The target is the large ribosomal subunit protein uL13, and the binder is a nanobody.

Target sequence, uL13: MADATTYVFDADGLIMGRLASASADILLKAAREDRDDKVIIVNAEKAIISGRPRAVLDTYHKKYELNHARKGPFFPRMPDMILKRAVRGMLPYQKKSSGRRALRNLRVEIGCPSHLSGDLPEGHQHGDDSKFRRDLPDRYIRLGDVSADLGAPAHRWTGGDQ

Starting nanobody, numbered straight along the chain rather than by an antibody scheme: QVKLEESGGGSVQTGGSLRLTCAASGRTFSIFNMGWFRQAPGKEREFVSGINWLGRPLGYADSVKGRFTISRDNAKNTVDLQMNSLKPEDTAIYYCAAGLDDEPSDEPEDYNYWGQGTQVTVSS

Modelled complex:
């Protein structure tokens, strides 16, 4: 069994869809090569979504409203779960065990756990965001603000600095 | 509920190109995963390509890899299939399909809404 690597991404300022795609690519490559590489995403609430805030909010409210009239997995309100759902939607989760294995190796956090701030533990490295970290677009909204607008308890990531 | 209309089909010589467009009615387009399927005479409907609601291509059938490109524009409520280097075996009715969320798939039964199809004919 080859050594497993844990990749740590800081979501602050990263476009959510691109971060999700990069995370899915890492996890699927590892699964194809029979490795247990992991991805940890921190500061999920600080990820950004490009576009006019009202248009983005309309999309996410429509996703959430489907929960009222459908069967199957409900769309979440919390930022870590929305970001995890974005990655899940890029994996063959339902059809292939490699997609389910990939998803098990993903962790998404609100805020940054203390052991991942500063120097990373052995076996961890910073994920490479150089290909998709960009200047902030003219119009964007933070994932935490999308969550708050959906009714999630925003104090969990805005007022919890004690 | 979404209604889908395909356009851009037609006849073209081998080696030619066509661009198919699927236009969706309504503001709900931005929540759907989208797929292109095709059905040749006497054959079962087969997956061509898909793209999730966040804009990531979900894959391409092996027979079209490198020749076809899927894209979407949520502002225009469209999904496009650019088809280059067309071959006679690409001749089929092409269908646009929309699926509700979280189940990216190359299986037709995973899609909830379908267009009426557009004919593509590639002559030798």

Every structure, contact and outcome described here is computed by a structure prediction model; none has been measured in the laboratory.

The first design carries one edit, P104H, in CDR3 of the nanobody. It is predicted to be strongly deleterious, so the parent sequence remains the starting one. P104 only grazes the target, near G89 and L91, yet with H104 the model no longer settles on a trustworthy placement of the nanobody. Proline's rigid ring probably helps hold the loop in shape, and histidine cannot replace that.

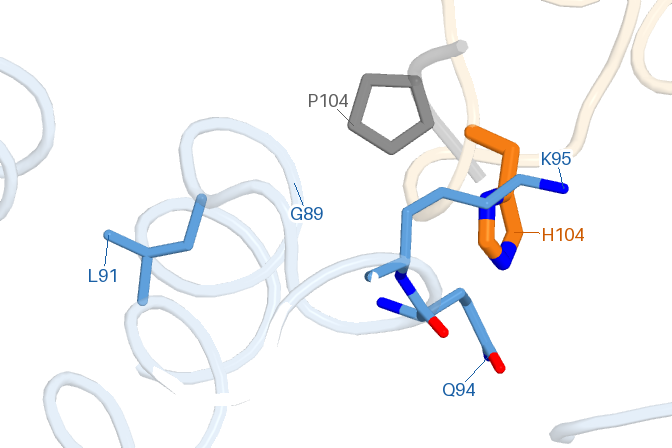
P104H in close-up, with the old side chain in gray, the new one in orange and target residues G89, L91, Q94 and K95 in blue. Dashes in these pictures mark polar contacts in a single prediction; a bond that most other predictions lack is treated as absent in the text.

The next design pairs L58P, in CDR2, with P104F, in CDR3. The model expects this pair to hurt badly, and the parent sequence is kept. L58 lightly touches the target's G89, while P104 sits near G89 and L91; neither replacement has a dependable position in the new model. Introducing a proline at one site and removing one at the other may disturb both loops, but the design cannot say which edit does the damage.

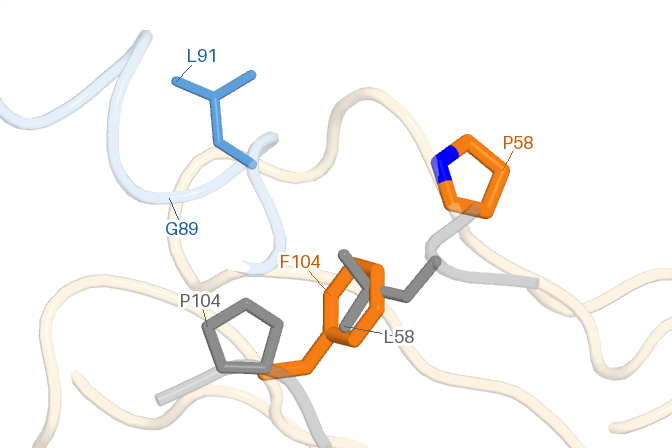
L58P and P104F in close-up, with target residues G89 and L91.

R27Q changes a residue at the start of CDR1. It is predicted to be neutral, and the parent sequence does not change. R27 has no lasting contact with the target, and Q27 gains only a faint one with K62, on a helix of uL13. Swapping a charged side chain for a neutral polar one probably matters little where so little is touched.

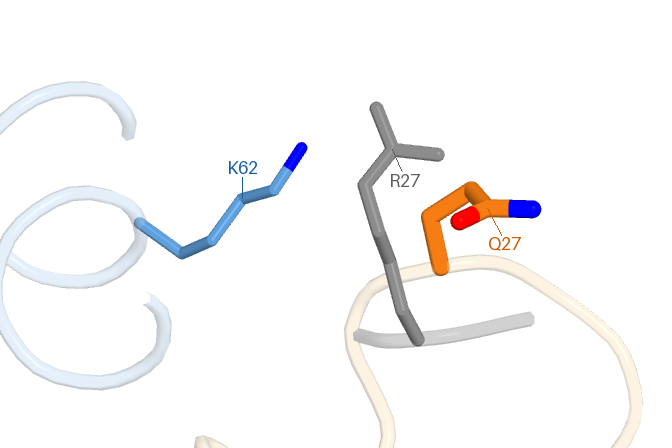
R27Q in close-up, with target residue K62.

S30R lies further along CDR1. This edit is expected to hurt, though not as severely as the proline changes, and it is not carried forward. S30 hydrogen-bonds to the target's T59 and packs against it. With R30 the model offers no reliable pose in which to look for a replacement contact. A long, charged side chain is probably a poor fit where a small hydroxyl-bearing one sat.

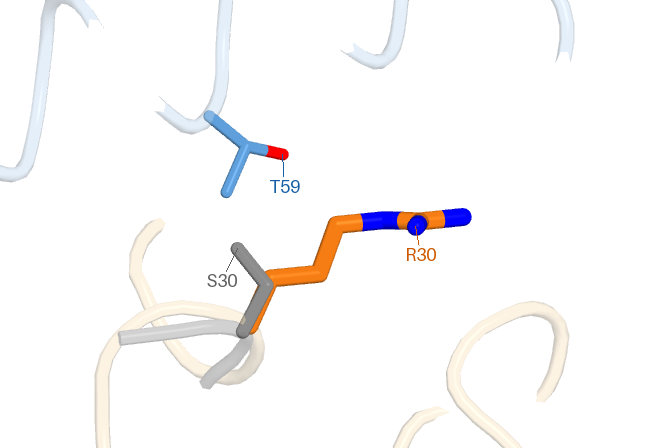
S30R in close-up, with target residue T59.

T28R puts an arginine two positions earlier in the same loop. The design is less likely to bind, by the model, and the parent sequence stands. T28 makes only slight contact with the target's K62, and R28 cannot be placed with confidence. Bringing a positive charge close to a lysine is a likely source of trouble, since like charges repel.

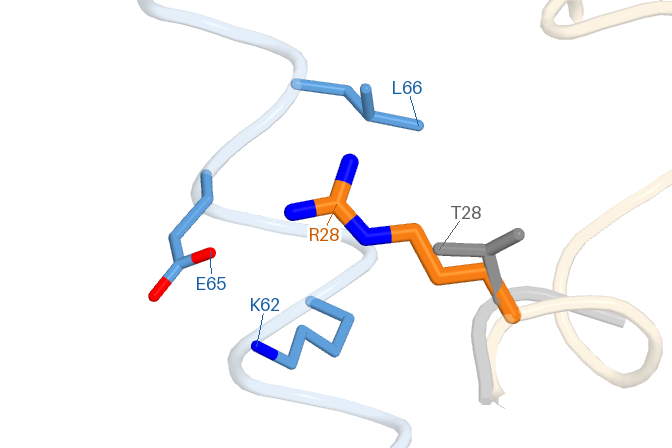
T28R in close-up, with target residues K62, E65 and L66.

L100G strips the side chain from a CDR3 leucine. A large predicted loss follows, and the edit is dropped. In the parent sequence L100 reaches L66 on the target only weakly, but the predicted complex loses its definition when that side chain goes. Glycine offers no greasy surface to L66 and also makes the loop more flexible, either of which could contribute.

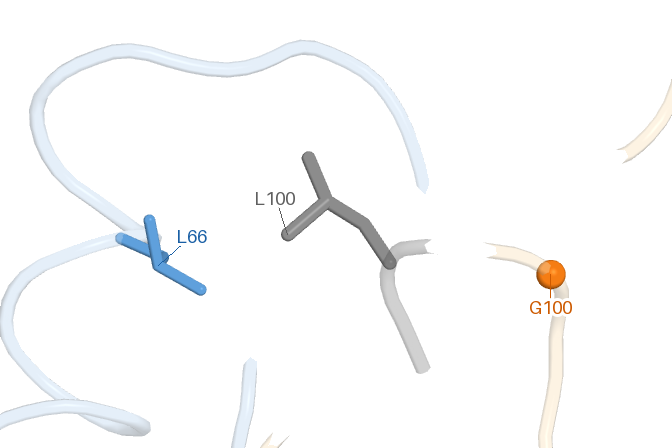
L100G in close-up, with target residue L66.

N52D and W53P come together in CDR2. By the model this design is much less likely to bind, and the parent sequence is retained. N52 lies lightly against G89 and M90, whereas W53 packs on T59, Y60, K63 and F75 of the target. No firm position emerges for either new residue. Losing the broad aromatic surface of W53 is a plausible main cause, but N52D has not been separated from it.

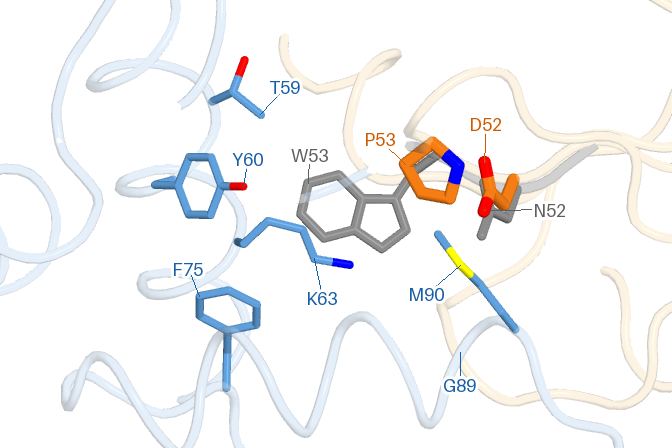
N52D and W53P in close-up, with target residues T59, Y60, K63, F75, G89 and M90.

Three edits are joined in the next design: N52S in CDR2, with L100Y and D101Y in CDR3. Together they are predicted to be highly deleterious, and none is carried forward. N52 had slight contact with G89 and M90, L100 with L66, and D101 no steady partner on the target. The new model is too uncertain to assign contacts to any of the replacements. Two bulky tyrosines side by side may crowd the loop, though the blame cannot be divided among the three edits.

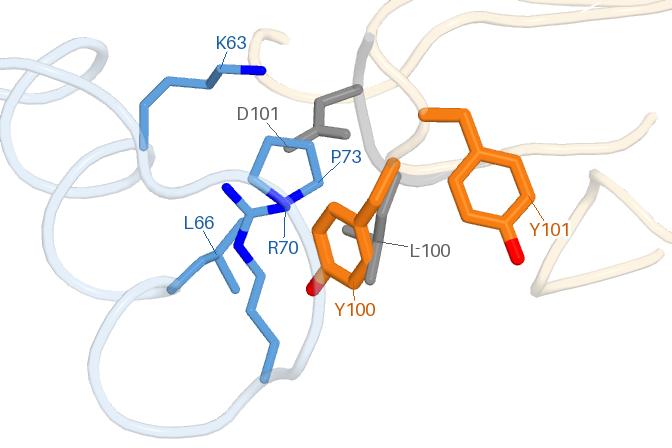
L100Y and D101Y in close-up, with target residues K63, L66, R70 and P73.

R56F, in CDR2, is combined with E103Y, in CDR3. This design is more likely to bind, by the model, and becomes the new parent sequence. R56 had hydrogen bonds to S21, a salt bridge with D25 and packing against S21 and M90. F56 gives up the polar contacts and packs on G17, R18, S21 and M90. E103 had packed on Q94; Y103 now covers M90, L91 and P92. The predicted gain probably reflects aromatic surface meeting a largely nonpolar patch, with the two edits sharing the credit.

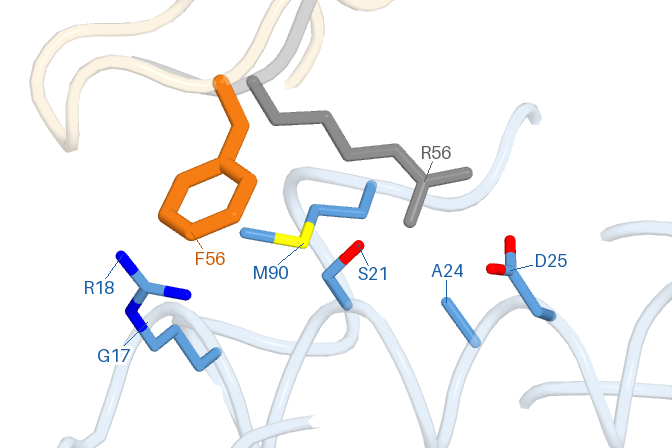
R56F in close-up, with target residues G17, R18, S21, A24, D25 and M90.

On this new parent, S30Y in CDR1, N52D in CDR2 and S105L in CDR3 are tried as a set. The result is a large predicted loss, and F56 and Y103 continue without them. S30 still bonded to and packed on the target's T59, N52 grazed G89 and M90, and S105 had no steady contact. None of the three new side chains is confidently located. Tyrosine may simply be too large for the place of S30, but the other two edits could be equally responsible.

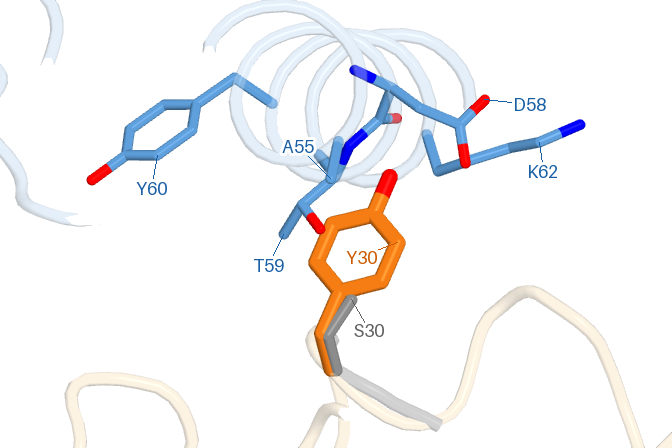
S30Y in close-up, with target residues A55, D58, T59, Y60 and K62.

I31E, in CDR1, is joined by D110W, near the end of CDR3. The pair is expected to hurt severely, so the parent sequence is unchanged. I31 packs on the target's T59, K62, K63 and L66, and its backbone hydrogen-bonds to K63; D110 has no steady contact in this parent. The model finds no convincing pose for the double edit. A charged glutamate would suit the two lysines but not L66, which may be part of the problem, although D110W is not excluded.

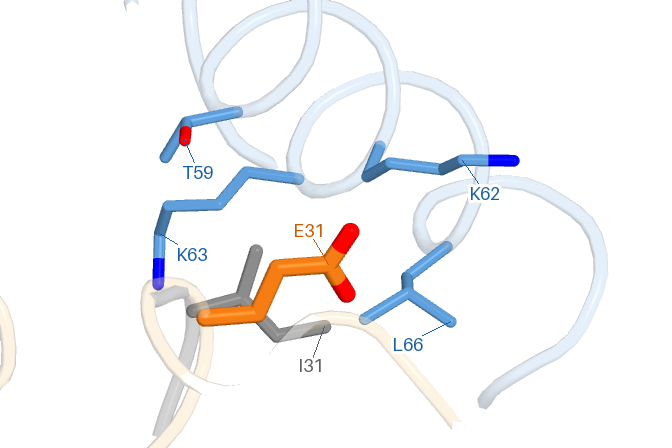
I31E in close-up, with target residues T59, K62, K63 and L66.

L58V returns to CDR2 with a mild change. It is predicted to be about neutral, and leucine is kept. Both L58 and V58 pack on the target's M90, and the only contact lost is elsewhere, where D102 of the nanobody no longer packs on R85. Valine is a little smaller but just as nonpolar, which probably explains why so little changes.

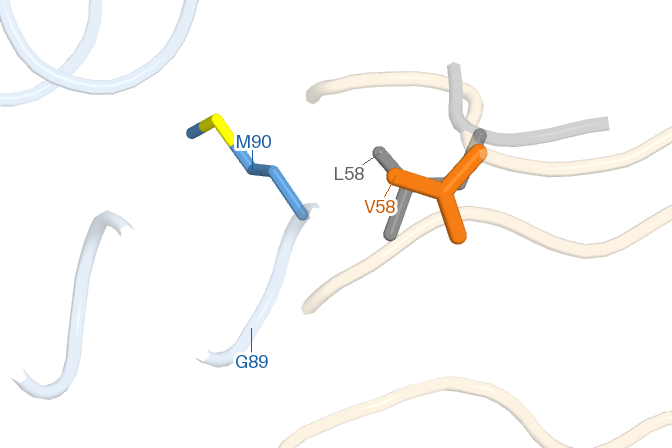
L58V in close-up, with target residues G89 and M90.

R27G revisits the start of CDR1. The edit is predicted to be beneficial, and G27 enters the parent sequence. Neither R27 nor G27 steadily touches the target. What changes lies nearby and beyond: T28 now packs on K62, and E107, in CDR3, packs on K95. The benefit therefore looks indirect, and the contacts do not show how residue 27 brings it about.

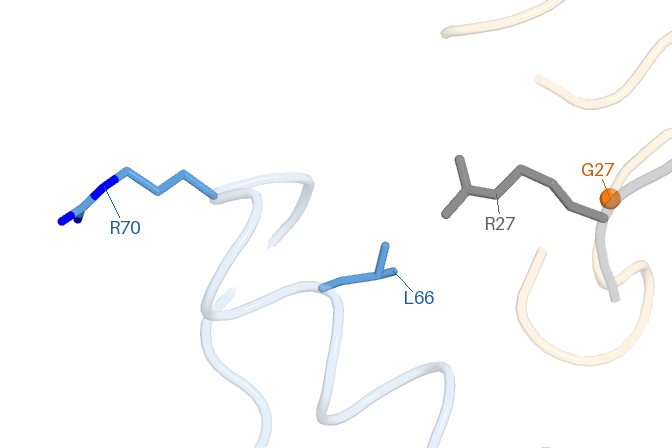
R27G in close-up, with target residues L66 and R70.

The following design contains G27R, which restores the original arginine, along with G99R and N112Q in CDR3. Binding is again predicted to improve, and all three edits are carried forward. None of these residues has a steady contact with the target, before or after. P104, however, now packs on M90 and L91, while the backbone hydrogen bond from I31 to K63 and the salt bridge from D102 to R88 disappear. The edits may act by resettling CDR3, but the contacts do not settle that, nor which edit matters.

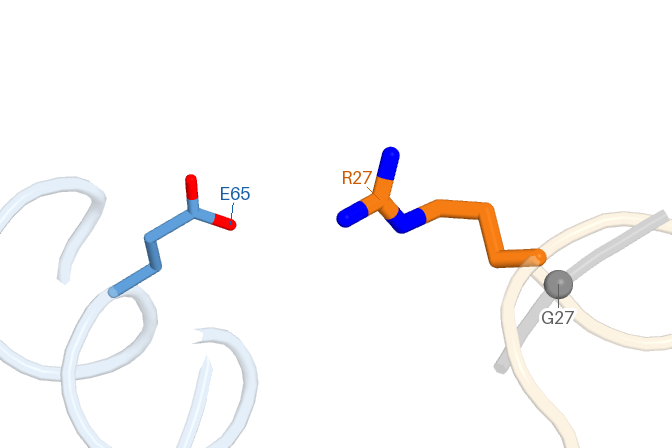
G27R in close-up, with target residue E65.

I31D puts an acid into CDR1 again, this time alone. It is predicted to be strongly deleterious, and isoleucine stays. I31 packs on the target's K62, K63 and L66, and D31 leaves the model without a clear binding pose. Two lysines nearby might seem to welcome a negative charge, but the short, polar aspartate probably cannot make up for the lost nonpolar surface.

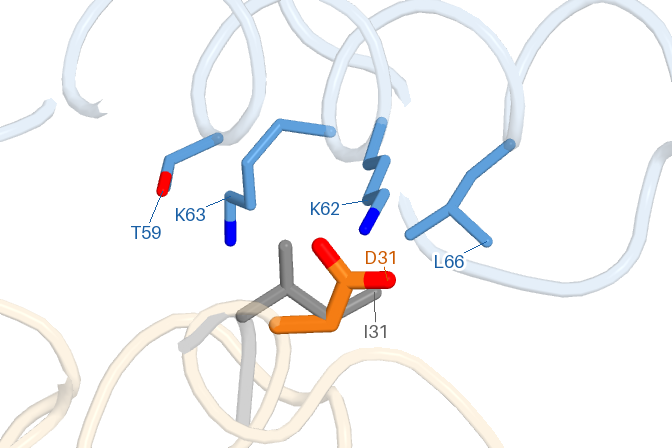
I31D in close-up, with target residues T59, K62, K63 and L66.

N52H tests CDR2 position 52 by itself. The design is less likely to bind, by the model, and the parent sequence keeps its asparagine. Here the contacts point the other way: N52 only brushes M90, while H52 packs on both G89 and M90. More contact does not bring a better prediction, and nothing in the contacts explains why; the larger ring may carry a cost that they do not reveal.

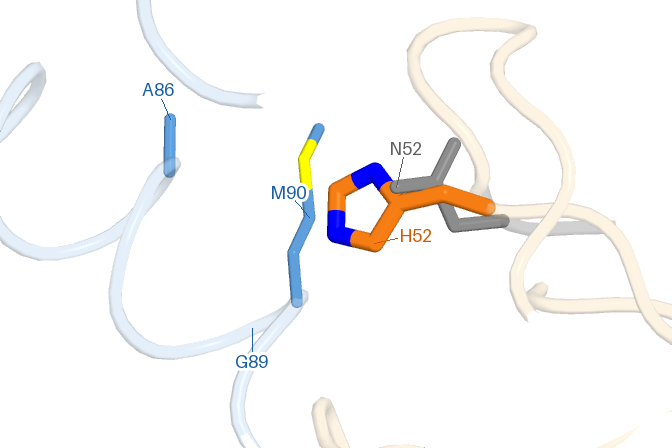
N52H in close-up, with target residues A86, G89 and M90.

L54A trims a leucine in CDR2 to a methyl group. A large loss is predicted, and the edit is not kept. L54 packs on M16 and A86 of the target, and with A54 the pose is no longer reliable. Alanine is still nonpolar, so the missing piece is probably bulk: it is too small to fill the space leucine occupied.

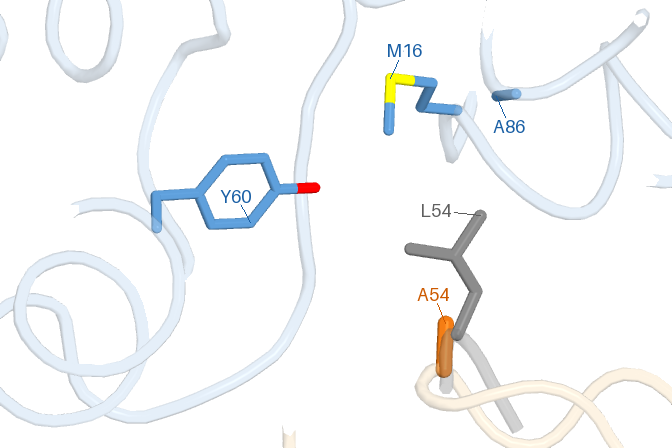
L54A in close-up, with target residues M16, Y60 and A86.

L100E places an acid in CDR3 where L100 packs on the target's L66. The model expects it to hurt greatly, and leucine is retained. E100 still packs on L66, but the whole pose shifts, and S30 loses its packing on T59 and I31 its packing on K62. A charged group is probably an unhappy neighbor for a leucine, and the rest of the interface seems to pay for it.

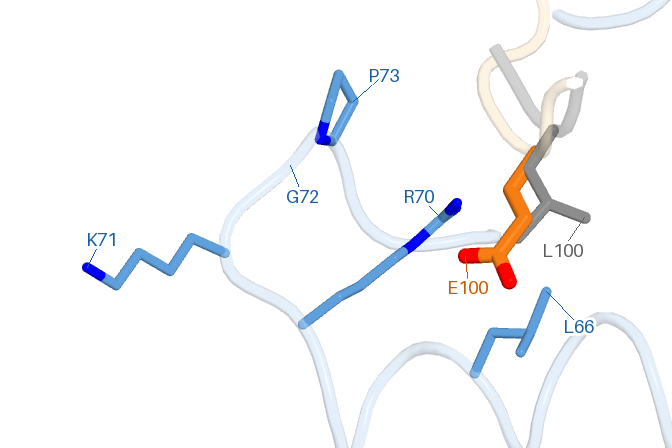
L100E in close-up, with target residues L66, R70, K71, G72 and P73.

The best design overall is therefore the parent sequence that came through these last four edits. It differs from the starting nanobody by R56F, E103Y, G99R and N112Q, with R27 back in place, and it is predicted to bind far better than the start.

Final nanobody: QVKLEESGGGSVQTGGSLRLTCAASGRTFSIFNMGWFRQAPGKEREFVSGINWLGFPLGYADSVKGRFTISRDNAKNTVDLQMNSLKPEDTAIYYCAARLDDYPSDEPEDYQYWGQGTQVTVSS

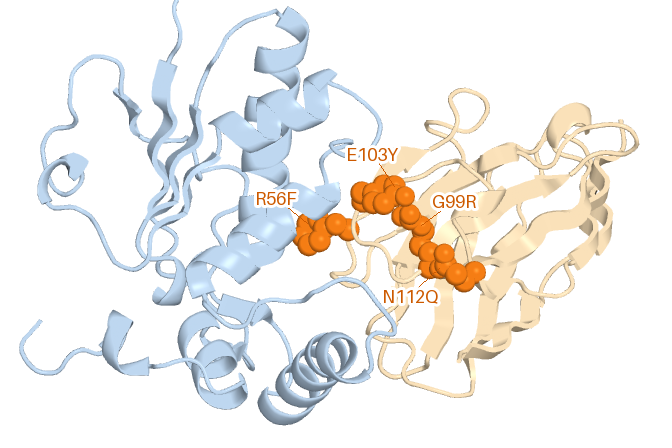
The whole final complex, with the target in pale blue, the nanobody in pale orange and the side chains that differ from the start as orange spheres.

For this face of uL13, the predictions favor a nonpolar core framed by a few polar contacts. In CDR1, I31 should stay greasy against K62, K63 and L66: aspartate alone fails there, and glutamate fails in company. S30 is best left small and able to hydrogen-bond to T59, and T28 should not become arginine beside K62. In CDR2, W53 supplies a broad aromatic surface for T59, Y60, K63 and F75, though its replacement was only tried alongside another edit. L54 needs its full bulk against M16 and A86, position 58 accepts leucine or valine against M90, and N52 is best left alone.

Phenylalanine at 56 and tyrosine at 103 are favored as a pair. In the final model F56 packs on G17, R18 and M90, and Y103 on Y93, Q94 and K95. L100 should remain leucine against L66, since glycine and glutamate each fail alone. P104, packed on M90 and L91, is best kept as proline. Acids do have a place where they meet the target's positive charges: D102 pairs with K63 and D110 with K95, while S105 hydrogen-bonds to K95.

What to avoid, then, is charge in the greasy center, added positive charge beside the lysines, and the loss of bulk where leucines pack. Residues that never touch the target deserve attention too, because edits at 27, and the set that included 99 and 112, shifted the prediction without steady contacts of their own.